# Side-chain substitutions in a minibinder against a SarA/Rot family regulator

The site on this *Staphylococcus aureus* transcriptional regulator, a member of the SarA/Rot family, poses a mixed chemical problem. Aromatic and aliphatic side chains lie beside charged helical surfaces and strands with free backbone groups, so a binder must cover nonpolar surface while compensating the polar groups it takes out of water.

Target sequence: MNDLKSKSNIKLMKRVLTTYELRKYLKKYFCLTLDNYLVLAYLDVFKNDEGKYFMRDIISYIGIDQSRIVKSVKELSKKGYLNKCRDPHCKCQYKNVHK

The starting design is an 81-residue minibinder that meets the site with an N-terminal loop, a short strand and two helices.

Starting sequence: DFLEKFDFSISPGKVSYLIKIARLLYRILEIRRDIKELRFLAEESEDEEIKAELEKTIKILIKKKKKTKEEFRRDYKEFKQ

Predicted structure:
Amino acid sequence: MNDLKSKSNIKLMKRVLTTYELRKYLKKYFCLTLDNYLVLAYLDVFKNDEGKYFMRDIISYIGIDQSRIVKSVKELSKKGYLNKCRDPHCKCQYKNVHK
Amino acid sequence: DFLEKFDFSISPGKVSYLIKIARLLYRILEIRRDIKELRFLAEESEDEEIKAELEKTIKILIKKKKKTKEEFRRDYKEFKQ
């Protein structure tokens, strides 16, 4: 029997189960879904001096359905985490509203 | 195809703080699951030396969980301000 392989599988399973539990606590303490968390974590990992991010890059990195990312960004905007740049001439720019 | 950019409405530091707190939550849940598993193994073991070693490890994890919970409570309180 390969005990090392079984230990690796158990370790992975525990991480997946713990992530499912985290989802409940994200909702309880922050009113956030796991998708919301993934978007915010992306922003933290790839933060830049401008504080501006392309939707395409977020979708590409996280790698889940585009519709889920779009929905999550809208939810985060309603909660005050994000703003959109509405200027048609600056379609690739959004203002950093944080200090 | 229209490319959209987004700004943070909350400071980048506050987002980083939220991500840290989420990591603390994950750690607490992870330790809790490890303790549960070790307790099950200790109850199933017929070897008293193995039981004692498992219980020693459980005590260490309980202390680590308590410390992590204290950090979570402090950081969450400050985040909510």
């Amino acid at each position: 029997m390969n005990d090392l392989k079984s230990k690796s599988n158990i370790k992975l399973m525990k991480r997946v189960l713990t992530t499912y539990e985290l989802r409940k606590y994200l909702k309880k303490y922050f009113c956030l879904t796991l998708d919301n968390y993934l978007v915010l974590a992306y922003l933290d990992v790839f933060k830049n001096d401008e504080g501006k991010y392309f939707m395409r890059d977020i979708i590409s990195y996280i790698g889940i359905d585009q519709s889920r990312i779009v929905k999550s960004v809208k939810e985060l905007s309603k909660k005050g985490y994000l703003n959109k740049c509405r200027d048609p001439h600056c379609k690739c720019q959004y203002k950093n509203v944080h200090k | 195809d229209f490319l959209e950019k987004f700004d943070f409405s909350i400071s980048p530091g506050k987002v980083s703080y939220l991500i840290k707190i989420a990591r603390l939550l994950y750690r607490i849940l992870e330790i809790r699951r490890d303790i549960k598993e070790l307790r099950f193994l200790a109850e199933e073991s017929e070897d008293e030396e193995i039981k004692a070693e498992l219980e020693k490890t459980i005590k260490i994890l309980i202390k680590k969980k308590k410390k992590t919970k204290e950090e979570f409570r402090r950081d969450y309180k400050e985040f909510k301000q």

All structures and outcomes described here are computed predictions, and none was measured. Each variant is made from and compared with the baseline, the best design up to that point.

## D34E

D34, in the binder's first helix, forms a salt bridge with target K14. By the model's reckoning, the D34E variant binds about as well as the baseline. The longer glutamate finds no lasting partner, which suggests that this bridge contributes little. The baseline stays.

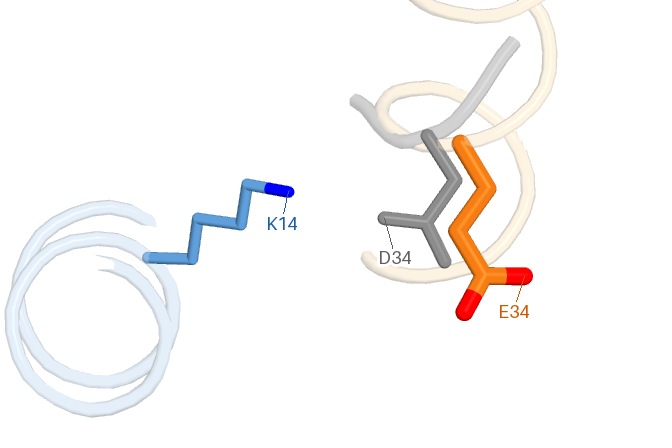
D34E beside target K14, with the old side chain in gray, the new one in orange and the target in blue. The close-ups each come from a single predicted structure, whose polar contacts are dashed; the discussion ignores those that don't recur across predictions.

## L3I/L18F/E37H

Loop residue L3 rests on target F54 and C92. In the first helix, L18 lies against target F30, L32, L40 and Y81, and E37 pairs with target K14. L3I/L18F/E37H merits attention because it is predicted to improve binding, and it becomes the baseline.

F18 keeps the leucine's partners and also reaches target L26 and Y37. I3 moves to target R56, and H37 lies against target I10 and K14. Elsewhere, binder K14 engages target K79 and Y81, while binder E4 and S9 lose hydrogen bonds to the target backbone. Better filling of a hydrophobic pocket by F18 is a plausible cause, although the three substitutions cannot be separated.

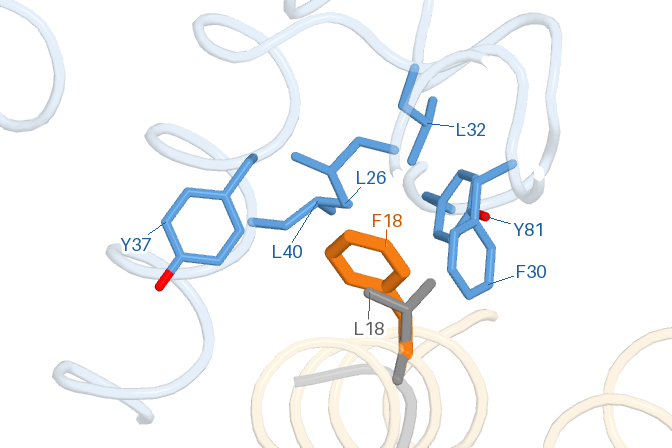
L18F among target L26, F30, L32, Y37, L40 and Y81.

## E4D/L25W/R32L

Loop residue E4 grazes target M55 and K84. Along the first helix, L25 contacts target L22 and Y25, and R32 forms a salt bridge with target E21. When E4D/L25W/R32L is introduced into the baseline, predicted binding declines.

D4 brushes target R56, W25 adds target E21, and L32 has no stable contact. Further off, binder S16 loses its hydrogen bond to target D44, and binder I19 leaves target Y37 and L40. The bulky indole may unseat the helix, but its effect is not isolated.

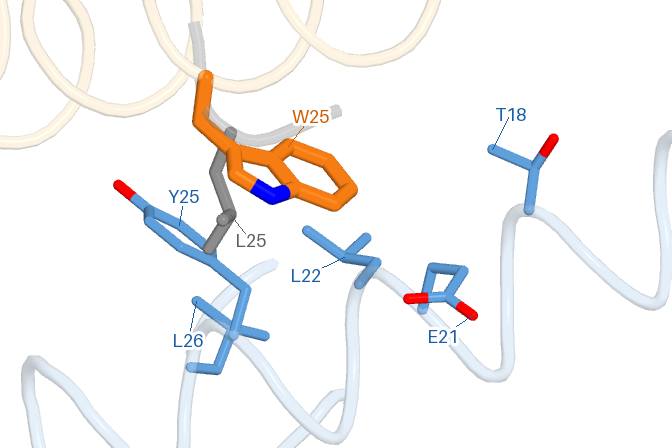
L25W with target T18, E21, L22, Y25 and L26.

## F2Q/A22Q/Y26W

F2 lies in the loop without a regular partner, while A22 and Y26 in the first helix touch target Y37 and T18, respectively. F2Q/A22Q/Y26W is expected to lower affinity for the target.

Q2 remains free, Q22 still meets target Y37, and W26 covers target T18 and L22. The same contacts of binder S16 and I19 are lost again, suggesting that larger side chains on this face may disturb packing further along the helix.

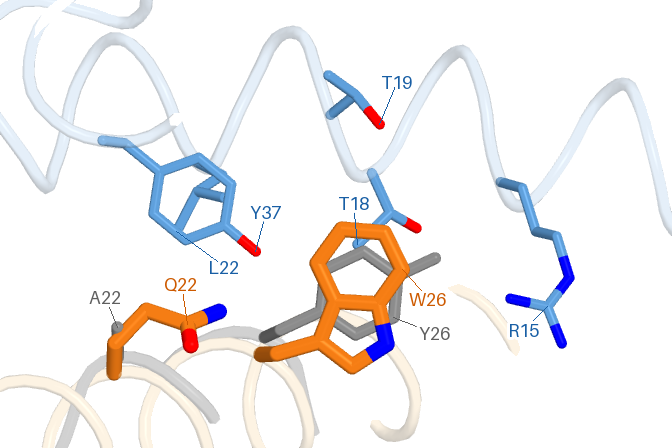
Y26W and A22Q with target R15, T18, T19, L22 and Y37.

## L29A

L29, in the first helix, sits against target E21, L22 and Y25. Where L29A is made, the binder's modelled affinity climbs, and this variant becomes the baseline.

The alanine retains target E21 and Y25, and its neighbours rearrange. Binder L25 trades target L22 for Y29, binder Y26 gains target L22, and binder R33 trades target K14 for T18. A small, helix-favoring residue probably lets the surrounding side chains settle more comfortably, even though it touches less of the target itself.

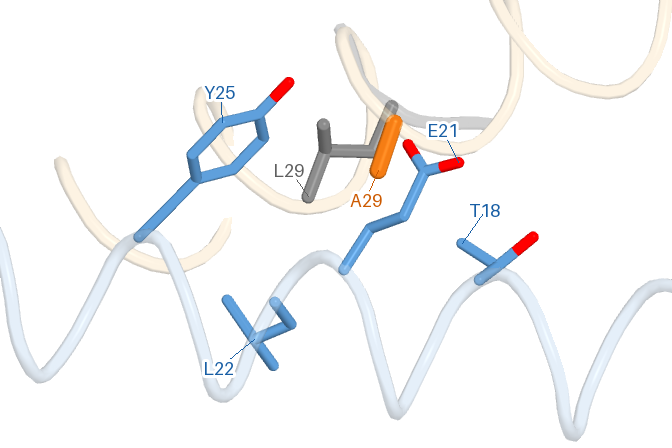
L29A with target T18, E21, L22 and Y25.

## F18E

F18 projects from the first helix into the pocket formed by target L26, F30, L32, Y37, L40 and Y81. Should F18E be made, recognition of the target is predicted to deteriorate sharply.

The glutamate keeps only target F30 and Y81, hydrogen bonding to the latter, and the binder shifts position. Binder S11 and S16 also lose hydrogen bonds. The likely cost is lost nonpolar packing combined with desolvation of a carboxylate. F18 is retained.

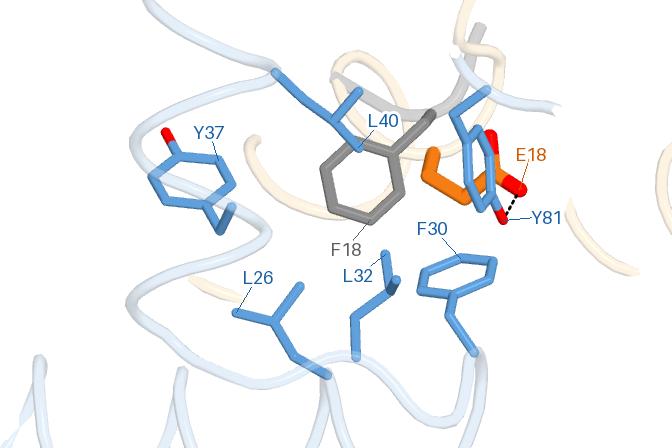
F18E among target L26, F30, L32, Y37, L40 and Y81.

## R33D

R33, in the first helix, lies along target L17 and T18 and forms a salt bridge with target E21. The model rates the R33D variant a weaker binder than the baseline.

Aspartate hydrogen bonds to target T18 but gives up the packing and the bridge. A long cationic side chain appears to suit this acidic neighbourhood better than a short anionic one.

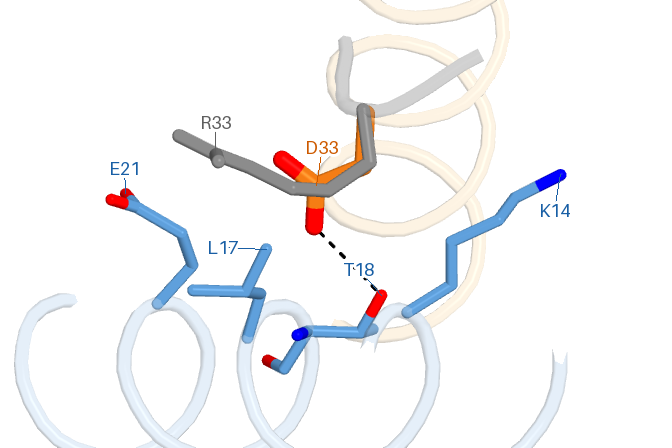
R33D with target K14, L17, T18 and E21.

## E4L

In the current baseline, loop residue E4 has no persistent contact. E4L is of interest because it leaves computed binding about where it was. The leucine only skims target F54, M55 and R56, probably burying too little surface to matter, and is not adopted.

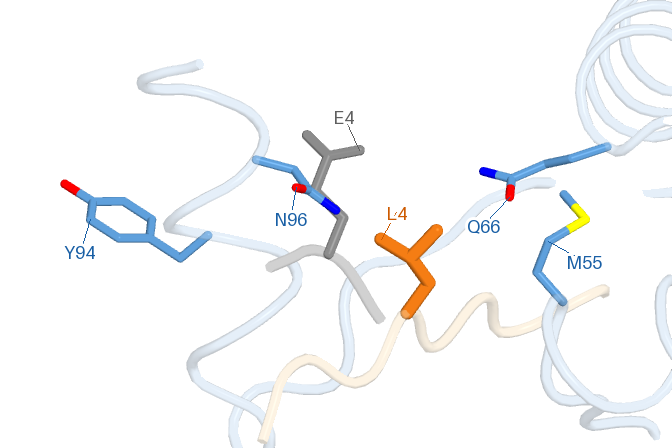
E4L with target M55, Q66, Y94 and N96.

## P12Q

P12 begins the first helix and does not engage the target. When P12Q is introduced, predicted binding holds roughly steady. Glutamine finds no partner either, as would be expected outside the interface, and the baseline keeps its proline.

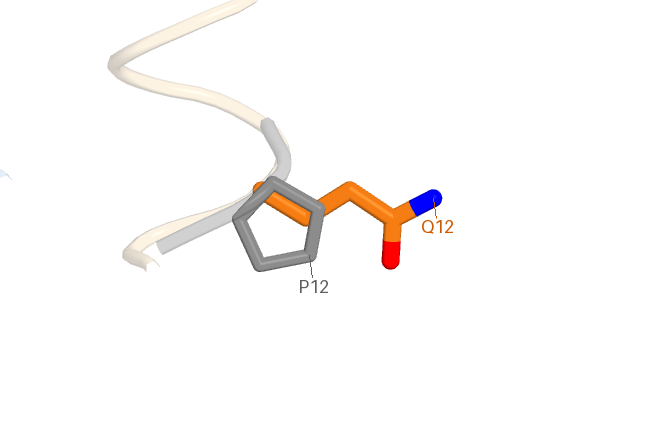
P12Q, with no target residue near enough to draw.

## F2L/Y26D/D34P

Loop residue F2 has no settled contact. In the first helix, Y26 covers target T18 and L22, and D34 pairs with target K14. F2L/Y26D/D34P is expected to lower affinity greatly.

L2 reaches target R56, D26 scarcely meets target T18, and P34 loses the salt bridge. Because D34E lost that bridge without evident cost, the likelier causes are removal of the aromatic ring and placement of proline within a helix.

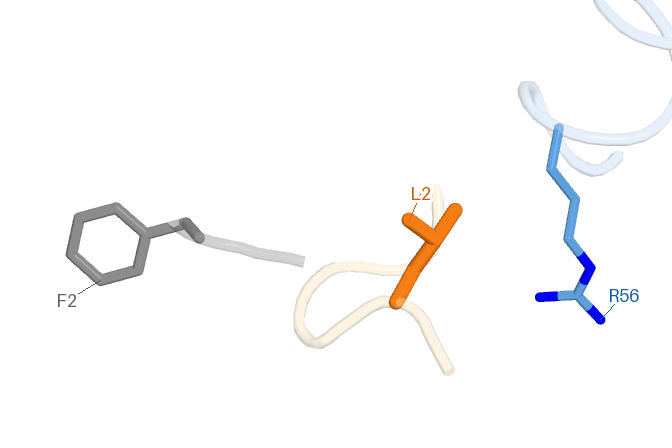
F2L near target R56, with the old binder laid onto the new pose.

## R32K

R32, in the first helix, now hydrogen bonds to target Y25. With R32K in place, modelled affinity is essentially preserved. Lysine instead lies against target E21 and forms a salt bridge with it, apparently an even exchange of polar interactions. The baseline keeps arginine.

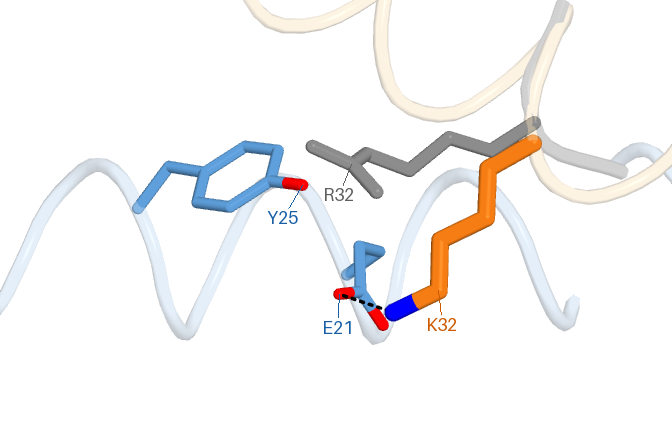
R32K with target E21 and Y25.

## D7T

Strand residue D7 touches target F54, shares a backbone hydrogen bond with target C85, and sits near the like charge of target D87. Should D7T be made, recognition is predicted to continue much as before.

Threonine keeps both contacts and removes the charge, so the repulsion was probably minor. The substitution is not carried forward.

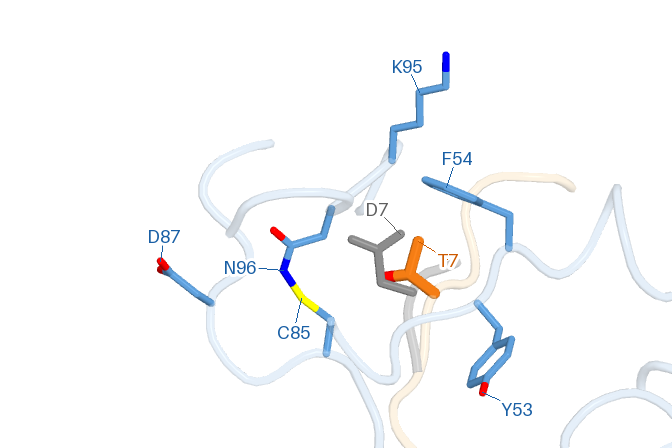
D7T with target Y53, F54, C85, D87, K95 and N96.

## D1N/I3Y/E4L

None of the loop residues D1, I3 and E4 holds a steady contact in this baseline. In the model's estimate, the D1N/I3Y/E4L variant is about as good a binder as the baseline, which stays.

Y3 settles on target K52 and F54, while N1 and L4 make only glancing contacts. The terminal loop may be too mobile for added packing to pay.

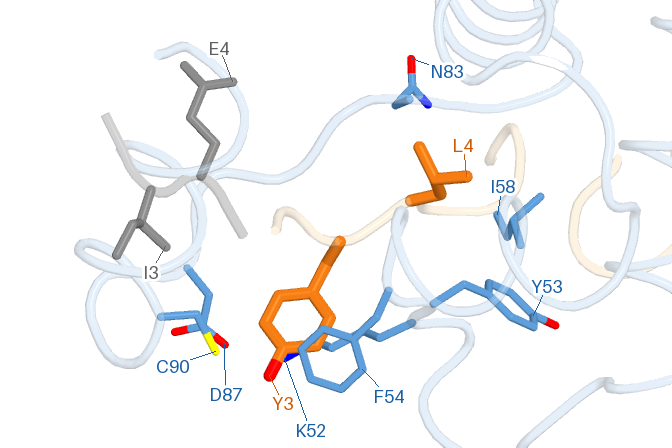
I3Y and E4L near target K52, Y53, F54 and their neighbours, with the old binder laid onto the new pose.

## D1N/Y26L/E30W

D1 is free at the terminus. In the first helix, Y26 rests on target T18 and L22, and E30 forms a salt bridge with target K14. D1N/Y26L/E30W merits attention because it is predicted to impair binding severely.

N1 grazes target F54 and H89, L26 keeps the tyrosine's partners, and W30 exchanges the bridge for packing and a hydrogen bond with target T18. The binder shifts, drawing its I19 and A22 off target Y37. Since D1N was tolerated in another combination, the helix substitutions are the likelier causes, singly or together.

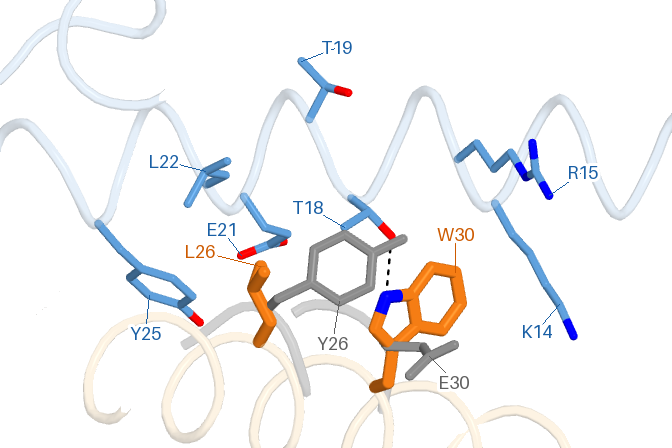
Y26L and E30W with target K14, R15, T18, T19, E21, L22 and Y25.

## L25E

L25, in the first helix, lies against the rings of target Y25 and Y29. When L25E is introduced into the baseline, computed binding declines.

Glutamate keeps target Y25 but loses target Y29, and binder I10 loses a backbone hydrogen bond to target G51. That bond also disappeared with R32K at no apparent cost, so the penalty more probably comes from placing a charge on an aromatic surface.

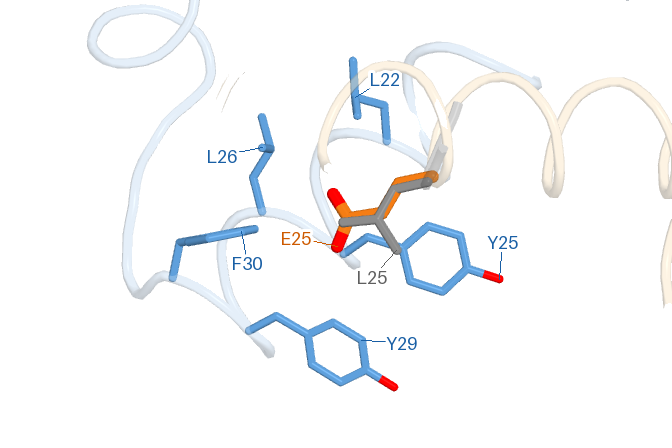
L25E with target L22, Y25, L26, Y29 and F30.

## A22S/A29F/R32Q

Along the first helix, A22 touches target Y37, A29 meets target E21 and Y25, and R32 hydrogen bonds to target Y25. A22S/A29F/R32Q is expected to reduce affinity by a large margin.

S22 stays on target Y37, F29 adds target L22, and Q32 disengages. Binder L25 and Y26 lose the contacts they gained with L29A. This reversal fits a preference for a small residue at position 29, though the other substitutions may contribute.

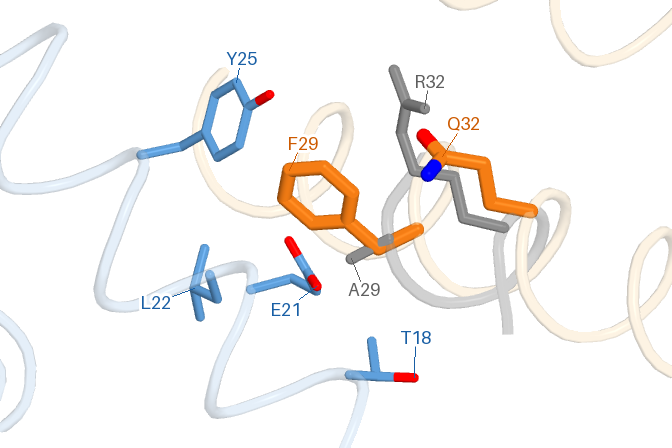
A29F and R32Q with target T18, E21, L22 and Y25.

## F2D

F2, in the terminal loop, has no lasting partner on the target. Where F2D is made, predicted affinity is more or less preserved. Aspartate is equally unengaged, suggesting that this side chain matters little to the interface. The baseline is unchanged.

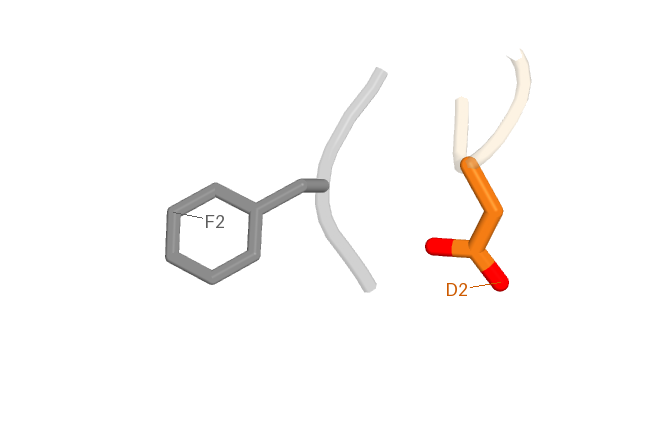
F2D, with the old binder laid onto the new pose and no target residue near enough to draw.

## L3I/L18F/L29A/E37H

The best design overall carries L3I/L18F/E37H together with L29A. It is predicted to bind better than the starting design, and its interface is modelled with confidence.

Final sequence: DFIEKFDFSISPGKVSYFIKIARLLYRIAEIRRDIKHLRFLAEESEDEEIKAELEKTIKILIKKKKKTKEEFRRDYKEFKQ

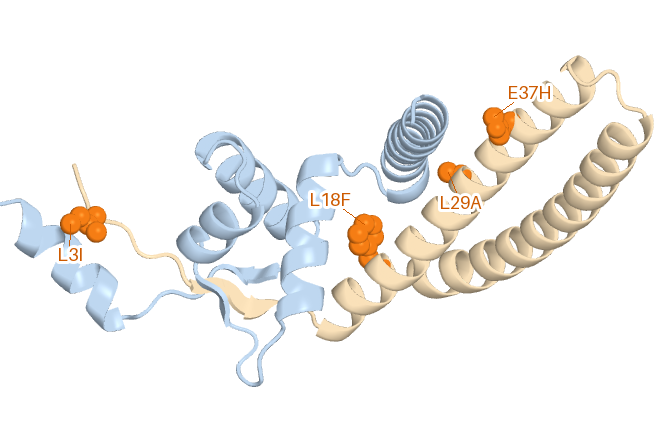
The whole final complex, with the target in pale blue, the binder in pale orange and the side chains that differ from the start as orange spheres.

The predictions favor a nonpolar core on the binder's first helix. Position 18 needs a large hydrophobic side chain, with phenylalanine filling the pocket around target F30, Y37 and Y81, and leucine at 25 suits target Y25 and Y29. Position 29 does best when small. Alanine at 22 and tyrosine at 26 seem worth keeping, though they were changed only in combinations. Binder F8, I10, I19 and the second helix's F72, Y76 and F79 add packing that no substitution tested, and the strand pairs with the target through its backbone.

At the polar edge, the predictions favor arginine at binder position 33, facing target E21, and accept arginine or lysine at 32. The terminal loop and positions 7 and 12 appear tolerant but offer no clear gain. The changes to avoid are acidic residues at 18, 25 and 33 and, less certainly, proline within the first helix or added bulk along its contact face at 22, 25, 26, 29 and 30.